Researcher: The target is a CopG family transcriptional regulator from metagenomes, possibly just one domain of it: MSEETGANRSLTIKLPVDVIEKIETDIEGTSFKGVEDFITKLVLAKYPELRKPDYTEEEEELIKERLRRLGYIE

The starting antibody Fv, numbered sequentially along each chain, is: VH: QVQLQQSGPELVRPGVSVKISCKGSGHTFTSYPTHWVRQSHVKSLEWIGVIHTLNGNPNYNQRFKGKATMTVDKSSSTAYLELARLTSEDSAIYYCSRRVYARGSKKVYWGQGTTLTVSS VL: DIMLTQSPLSLPVSLGDQASISCRSSQGLLEGDGKSKLEWYLQKPGQSPKLLIYKVSNRASGVPDRFSGSGSGTDFILKISRVEAEDLGVYYCFQSSYLPWTFGGGTKLEIK

Structure prediction before any mutation:
Amino acid sequence: MSEETGANRSLTIKLPVDVIEKIETDIEGTSFKGVEDFITKLVLAKYPELRKPDYTEEEEELIKERLRRLGYIE
Amino acid sequence: QVQLQQSGPELVRPGVSVKISCKGSGHTFTSYPTHWVRQSHVKSLEWIGVIHTLNGNPNYNQRFKGKATMTVDKSSSTAYLELARLTSEDSAIYYCSRRVYARGSKKVYWGQGTTLTVSS
Amino acid sequence: DIMLTQSPLSLPVSLGDQASISCRSSQGLLEGDGKSKLEWYLQKPGQSPKLLIYKVSNRASGVPDRFSGSGSGTDFILKISRVEAEDLGVYYCFQSSYLPWTFGGGTKLEIK
Repeated sequence: MSEETGANRSLTIKLPVDVIEKIETDIEGTSFKGVEDFITKLVLAKYPELRKPDYTEEEEELIKERLRRLGYIE
Repeated sequence: QVQLQQSGPELVRPGVSVKISCKGSGHTFTSYPTHWVRQSHVKSLEWIGVIHTLNGNPNYNQRFKGKATMTVDKSSSTAYLELARLTSEDSAIYYCSRRVYARGSKKVYWGQGTTLTVSS
Repeated sequence: DIMLTQSPLSLPVSLGDQASISCRSSQGLLEGDGKSKLEWYLQKPGQSPKLLIYKVSNRASGVPDRFSGSGSGTDFILKISRVEAEDLGVYYCFQSSYLPWTFGGGTKLEIK
């Protein structure tokens, strides 16, 4: 049974290996916990008007700044 | 082949600053972050931080904030580590490094090291 | 900061012996995905460190299969099944699970 909050659903995706490895390389030395964490936060950053059950507006802005510092968003 | 060439050894007095360079060659220099590590006889290996070459944003080990400043110059394919207000405790070999996941494996490239001696 | 404690500090061996080097972390090396980012490096005199093992047990490209890594949580081991002269030097464990990244203090593998 999933221990996610009631608003989350898991899904499985496939990405090119070279893309996954580039992400692994880029997030080393950052606070991203891994490729899955990075992808989740990158996608959520494109939907700023939707509530995210796992973090606050302040946390969301911090995540956006981290993504911006890596050059993934503007 | 990725190669990291560092500037030569430095012998300096306490209180000054030095700037160590790390020139990358190979077509992927700007694609990969550069890490800095120092090695001393007392504390062995210490991670100083990483600088992401796409936009030059550093992330420092808190212990080195105020001591170390990392920058990049994309036009010369060179990363820099500047060390301020040197003391004898800063005497060490300083390495630049690139850590890459590719082709199902991990590769870690190191510069040859730059020896810094701070003598009183 | 996470402290990595290596033992032994010096490991004298004869060529052909099996060698084991221990690395203990002050805290469990878990990430959000549950994987430990524990690496092993060999540094020979006058050289930069060379990656041997990453993510606990994966050999880096070109590393002979006599090197193996294992462990979980706080306890990690590097084994060398039959020591050769080229294996002599100082071994470091390293963790990149949590910032700041930290190294162990080193284990010198040397001839008896």

Modeller: All structures and binding effects here are predictions, not measurements, and may be mistaken.

Researcher: What does H:T34M/H:H52Q do?

Modeller: Predicted binding is stronger, and this becomes the working design. In CDR-H2, H:Gln52 keeps the histidine's contact with target Leu70 but loses its hydrogen bond to the target's Asp26 backbone. Position H:34, in CDR-H1, makes no lasting contact as either residue, though neighbouring H:Pro33 now rests against target Thr25. Methionine may act indirectly by settling that loop, but the substitutions cannot be separated.

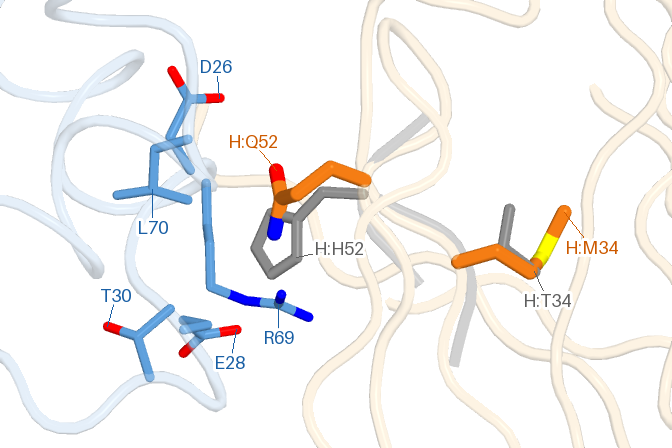
H:H52Q/H:T34M near target Asp26, Arg69 and Leu70, with old side chains gray, new ones orange and target residues blue. Each close-up shows one of several predicted models, with close polar atoms joined by dashes; some don't hold up in repeat predictions, and the text doesn't count them.

Researcher: What about H:N57W/H:A102N?

Modeller: It ranks far worse, and the model cannot place it reliably. H:Asn57 in CDR-H2 lies against target Arg69 and hydrogen-bonds to its backbone, while H:Ala102 in CDR-H3 only grazes target Glu21. Tryptophan may be too bulky for the asparagine's place, though nothing confirms a clash.

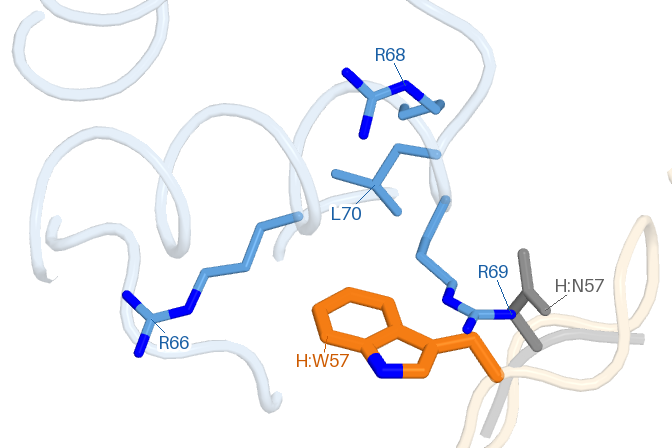
H:N57W beside target Arg66, Arg68, Arg69 and Leu70.

Researcher: And H:Y101N/H:G104L, both in CDR-H3?

Modeller: This variant is much less likely to bind, by the model, and has no dependable pose. H:Tyr101 spans target Glu21, Glu24 and Glu28, hydrogen-bonding to Glu28 and, through its backbone, to Thr25. The backbone of H:Gly104 bonds to target Glu21. Asparagine offers less surface than the ring, and leucine restricts a backbone that glycine leaves flexible. Either could matter.

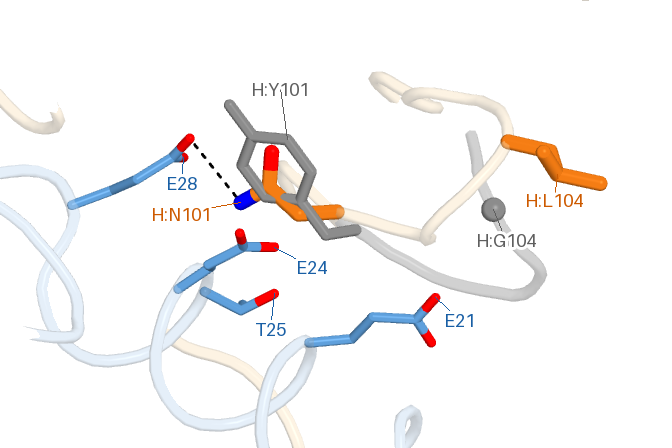
H:Y101N/H:G104L with target Glu21, Glu24, Thr25 and Glu28.

Researcher: How does H:N55E/H:K106Y/L:D33G fare?

Modeller: It is predicted to be strongly deleterious, leaving the arrangement uncertain. In the working design, H:Asn55 bonds to the target's Arg69 backbone, H:Lys106 in CDR-H3 forms a salt bridge with target Glu28, and L:Asp33 in CDR-L1 brushes target Gly34 and Glu36. Tyrosine cannot supply lysine's positive charge, a plausible cost beside that glutamate.

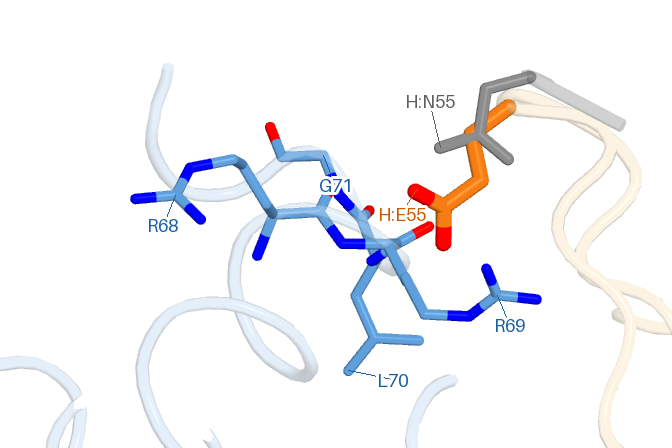
H:N55E laid onto the earlier design's pose, near target Arg68, Arg69 and Leu70.

Researcher: What happens with H:P33A/H:H35N/L:K37Y?

Modeller: It ranks about the same, so the working design stays. In CDR-H1, H:Ala33 gives up proline's contact with target Thr25, and H:Asn35 gives up histidine's with target Glu28. L:Tyr37 loses lysine's faint touch on target Lys33 and Gly34. Some packing at target Gly29 and Leu70 also goes, while L:Asp33 gains contact with target Lys33. The contacts don't explain why so little changes.

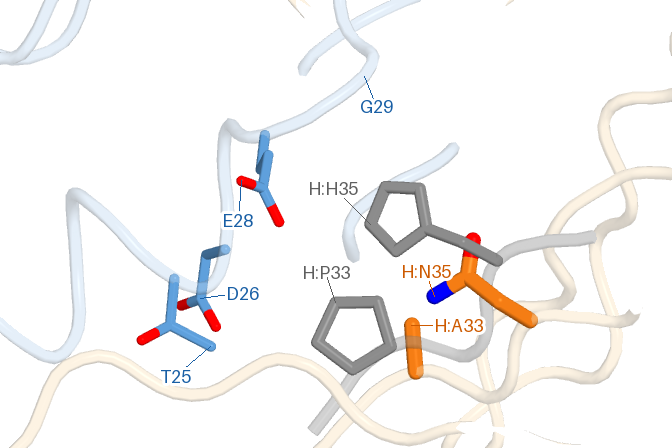
H:P33A/H:H35N near target Thr25, Asp26, Glu28 and Gly29.

Researcher: What about H:R103G/L:E31V/L:W101Y?

Modeller: The model favors it as beneficial, and all three substitutions carry forward. H:Gly103 keeps the backbone bond to target Glu21, so that bond needs no arginine. L:Val31 in CDR-L1 lies against target Lys33, which glutamate hardly reached. In CDR-L3, L:Tyr101 covers target Glu28 and Gly29 as tryptophan did, and adds a hydrogen bond to the Gly29 backbone. These gains may outweigh H:Tyr101 losing touch with target Glu28.

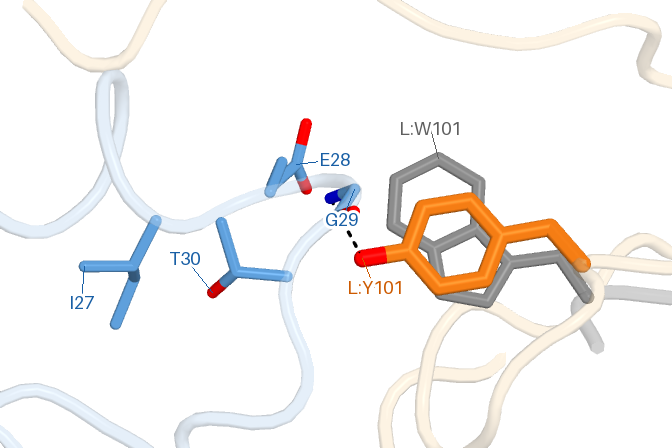
L:W101Y beside target Ile27, Glu28, Gly29 and Thr30.

Researcher: And H:F29S/H:Q52G?

Modeller: The pair is predicted to be neutral and is not kept. Position H:29 in CDR-H1 stays clear of the target either way. Glycine at H:52 removes the contact with target Leu70, and H:Pro33 slips off target Thr25. Neither contact seems essential here.

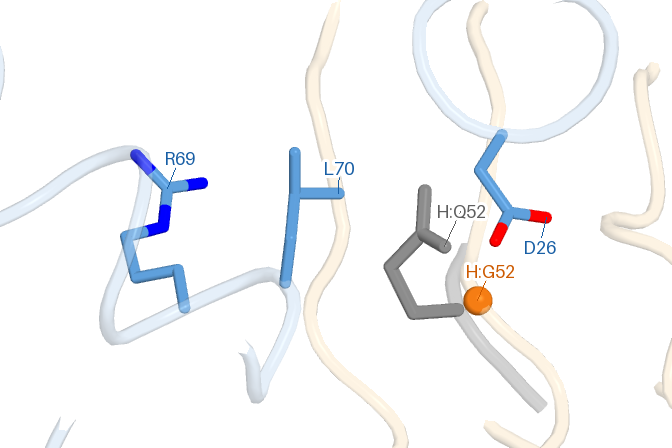
H:Q52G near target Asp26, Arg69 and Leu70.

Researcher: What does H:L54I/L:Y101L do?

Modeller: It ranks better and becomes the working design. In CDR-H2, branched H:Ile54 nestles against target Glu65 and Arg69, where leucine had no stable contact. L:Leu101 keeps only the packing against target Gly29, giving up tyrosine's hydrogen bond and its contact with Glu28. Nearby, L:Ser96 now hydrogen-bonds to target Glu28, perhaps because the smaller leucine leaves room. H:Pro33 and H:Gln52 engage target Asp26, while H:Asn55 releases the target's Arg69 backbone. Either substitution could drive the gain.

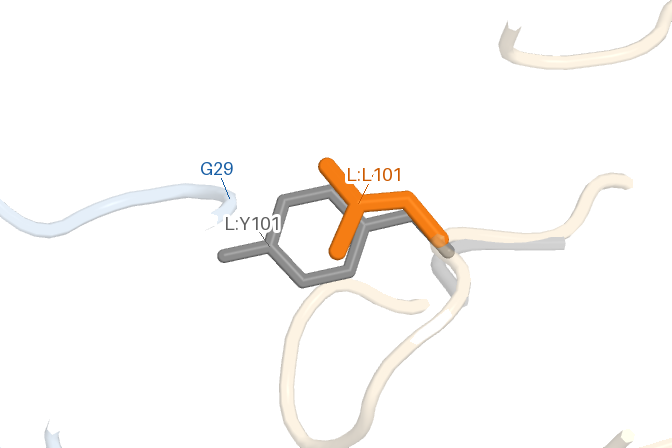
L:Y101L beside target Gly29, with the old binder laid onto the new pose.

Researcher: How about H:N59S/H:R99N/L:S96D?

Modeller: Predicted binding is far weaker. The pose moves, and the shorter H:Ser59 in CDR-H2 loses asparagine's bond to the target's Gly29 backbone. In CDR-H3, H:Asn99 offers target Glu28 only a hydrogen bond where arginine made a salt bridge. L:Asp96 replaces serine's hydrogen bond with a negative charge close to that same glutamate. Removing attraction while adding repulsion is the likely problem.

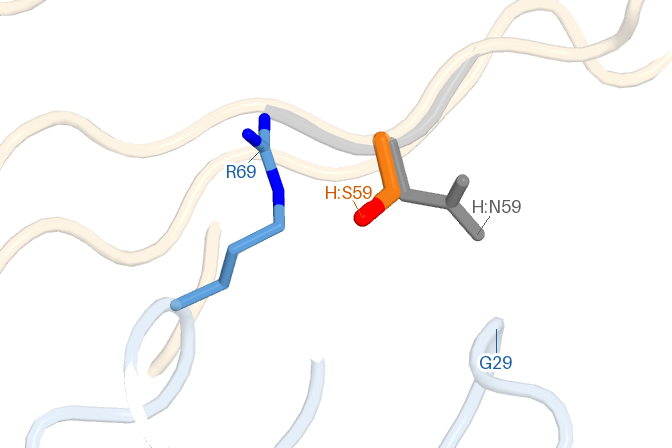
H:N59S near target Gly29 and Arg69, with the old binder laid onto the new pose.

Researcher: And H:R99H/H:V100T, in CDR-H3?

Modeller: That ranks far worse too. H:His99 touches and hydrogen-bonds to target Glu28, but histidine is mostly uncharged and the salt bridge disappears, as does the bond from L:Ser96. H:Thr100 skims target Thr25 just as valine did. Both replacements of H:Arg99 suggest that a hydrogen bond cannot stand in for its charge, though neither comes alone.

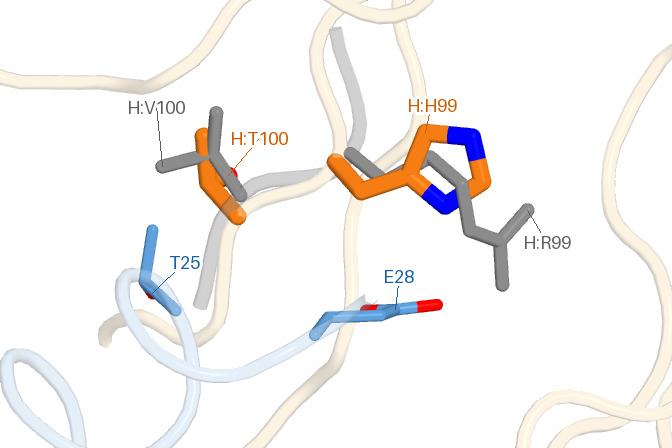
H:R99H/H:V100T with target Thr25 and Glu28.

Researcher: What about H:Y101R/L:L99F?

Modeller: By the model, it is less likely to bind. H:Arg101 keeps tyrosine's contacts and adds salt bridges to target Glu21 and Glu24, but L:Lys55 loses its own bridge to Glu24. In CDR-L3, L:Phe99 covers target Gly29 and Thr30 but misses Ser31, which leucine reaches. H:Asn59 also loses its bond to target Gly29. The new charge may partly just displace an existing partner.

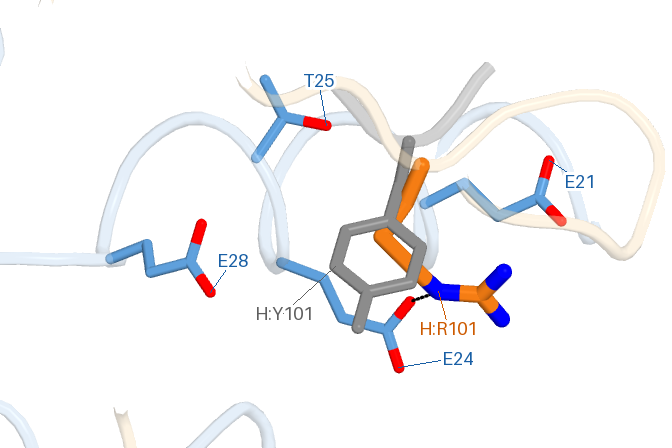
H:Y101R among target Glu21, Glu24, Thr25 and Glu28.

Researcher: How does H:P33H/H:A102N compare?

Modeller: It ranks worse. H:Pro33 rests against target Thr25 and Asp26. Histidine keeps only Asp26 and bonds to its backbone, while H:Gln52 loses that bond, so the result looks more like an exchange than a gain. H:Asn102 remains as peripheral to target Glu21 as alanine. The contacts don't clearly account for the decline.

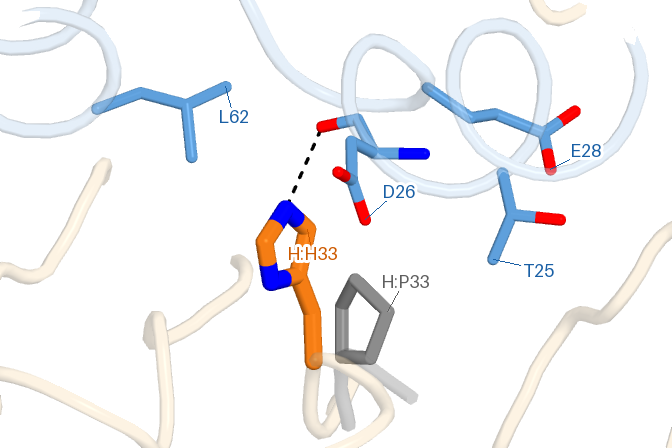
H:P33H near target Thr25, Asp26, Glu28 and Leu62.

Researcher: And H:G104R/L:V31W/L:L99Y?

Modeller: These are predicted to be deleterious together. H:Arg104 keeps the backbone bond to target Glu21 and reaches target Val17. L:Trp31 leans on target Lys33, which valine now only grazes. But L:Tyr99 largely loses leucine's hold on the target's Gly29 to Ser31 loop. That loop may suit a flexible aliphatic side chain better than a flat ring.

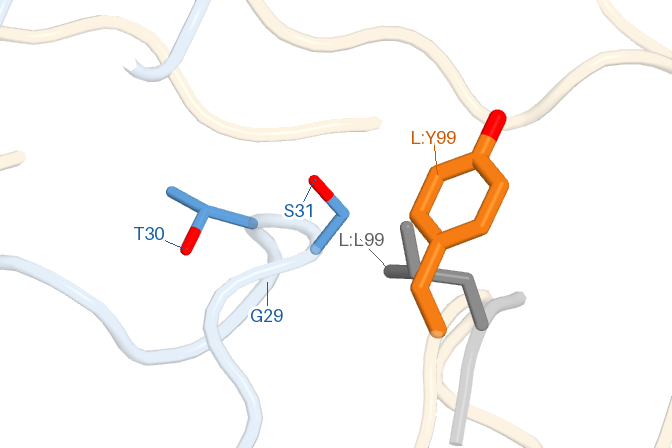
L:L99Y beside target Gly29, Thr30 and Ser31.

Researcher: What happens with H:V50I/H:N57G/L:G32A?

Modeller: Predicted binding is weaker. H:Ile50 meets target Gly29 as valine does. H:Asn57, by now only brushing target Glu58 and Glu61, becomes a glycine just within reach of target Arg69. L:Ala32 stays marginal near target Lys33, like glycine. H:Pro33 leaves target Asp26, but CDR-H2 gains contacts with target Arg68 and Leu70, so no clear cause emerges.

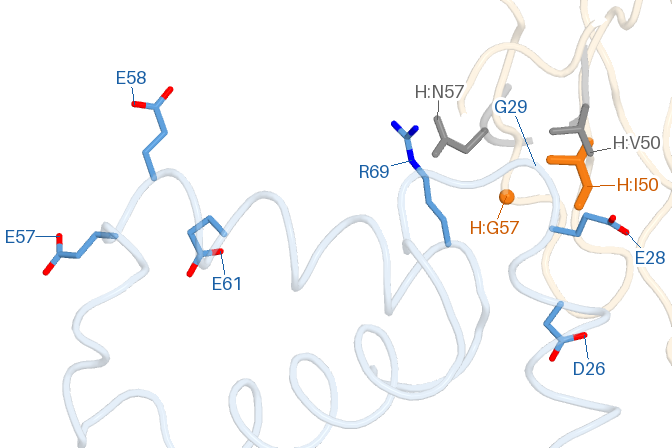
H:V50I/H:N57G with target Gly29, Glu58, Glu61 and Arg69.

Researcher: What about H:Q52M/H:Y101K?

Modeller: This variant ranks worse. H:Met52 lies against target Asp26 and Leu70 but cannot donate glutamine's hydrogen bond to the Asp26 backbone. H:Lys101 retains tyrosine's contacts and forms a salt bridge with target Glu24, while L:Lys55 again loses its own. As with arginine, a positive charge at H:101 seems to compete for a glutamate that is already paired.

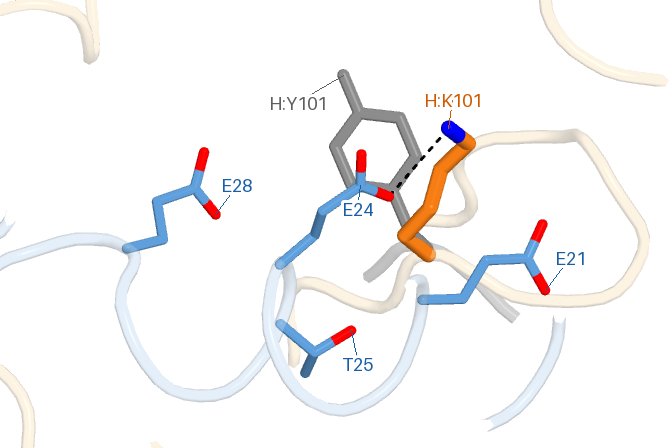
H:Y101K among target Glu21, Glu24, Thr25 and Glu28.

Researcher: How does H:G104R/H:K106R/L:L99F fare?

Modeller: The model rates it less likely to bind. H:Arg106 preserves lysine's salt bridge with target Glu28, but the pose shifts. H:Arg104 touches target Val17 and lacks glycine's backbone bond to Glu21, and L:Phe99 again misses target Ser31. The bonds from H:Asn59 to target Gly29 and H:Tyr101 to target Thr25 also go. Added bulk may unseat the loops.

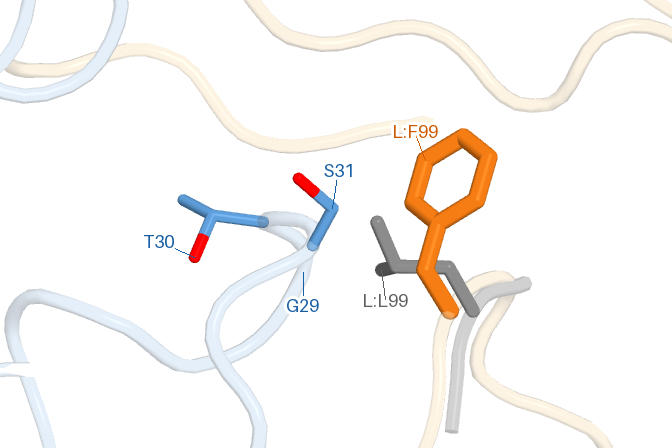
L:L99F near target Gly29, Thr30 and Ser31, with the old binder laid onto the new pose.

Researcher: And H:S31E/H:P33R/L:L101F?

Modeller: Predicted binding is weaker, with a changed pose. H:Glu31 in CDR-H1 keeps serine's backbone bond to target Lys22 without adding a salt bridge. H:Arg33 trades proline's packing against target Thr25 and Asp26 for a bond to the Glu28 backbone. L:Phe101 adds contact with target Glu28, but H:Trp47 and H:Val50 come away from target Gly29, and H:Gln52 loses its bond to target Asp26. The larger side chains may crowd this part of the interface.

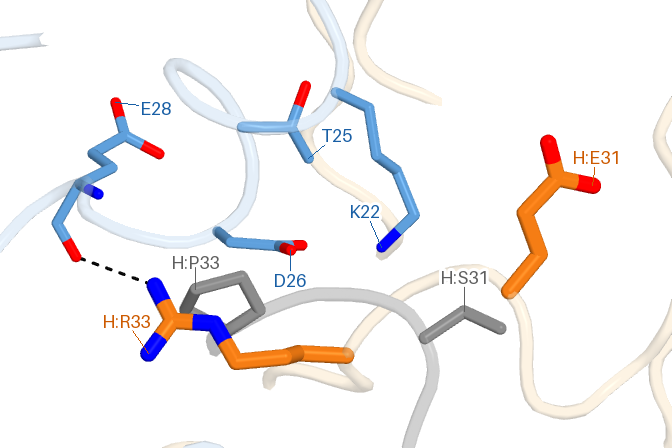
H:P33R/H:S31E with target Lys22, Thr25, Asp26 and Glu28.

Researcher: Which design comes out best overall?

Modeller: The one carrying H:T34M/H:H52Q/H:L54I/H:R103G/L:E31V/L:W101L. It ranks far better than the start, with moderate confidence in its predicted interface: VH: QVQLQQSGPELVRPGVSVKISCKGSGHTFTSYPMHWVRQSHVKSLEWIGVIQTINGNPNYNQRFKGKATMTVDKSSSTAYLELARLTSEDSAIYYCSRRVYAGGSKKVYWGQGTTLTVSS VL: DIMLTQSPLSLPVSLGDQASISCRSSQGLLVGDGKSKLEWYLQKPGQSPKLLIYKVSNRASGVPDRFSGSGSGTDFILKISRVEAEDLGVYYCFQSSYLPLTFGGGTKLEIK

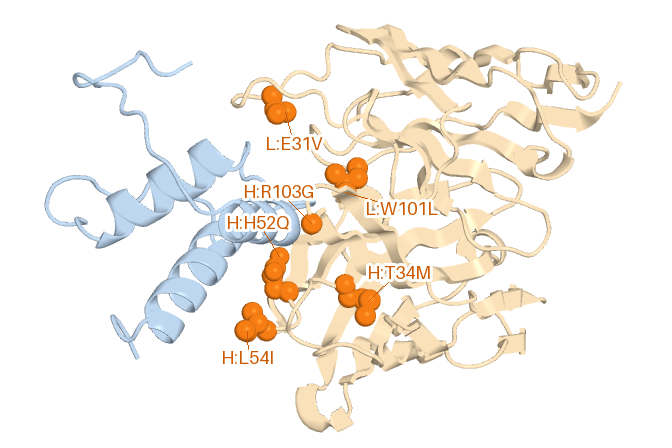
The whole final complex, with the target pale blue, the binder pale orange and side chains that differ from the start as orange spheres.

Researcher: What does this target want from a binder?

Modeller: The predictions favor positive charge around target Glu28, supplied by H:Arg99 and H:Lys106, with neutral L:Ser96 adding a hydrogen bond. The target's adjoining Gly29 to Ser31 loop suits aliphatic side chains at L:99, L:101 and H:50, alongside framework H:Trp47 and a backbone bond from H:Asn59.

Along the target helix bearing Glu21 and Glu24, they favor tyrosine at H:101, glycines at H:103 and H:104 bonding through their backbones, and L:Lys55 as the partner for Glu24. H:Ile54 adds packing against target Glu65 and Arg69. H:Pro33 and H:Gln52 meet target Asp26, although smaller residues at both positions are tolerated in earlier working designs.

The predictions argue against removing positive charge or adding an acid near target Glu28, placing a competing positive charge at H:101, using aromatic rings at L:99, and enlarging H:33 or H:104. Every variant changes several residues at once, so these preferences remain inferences about each position.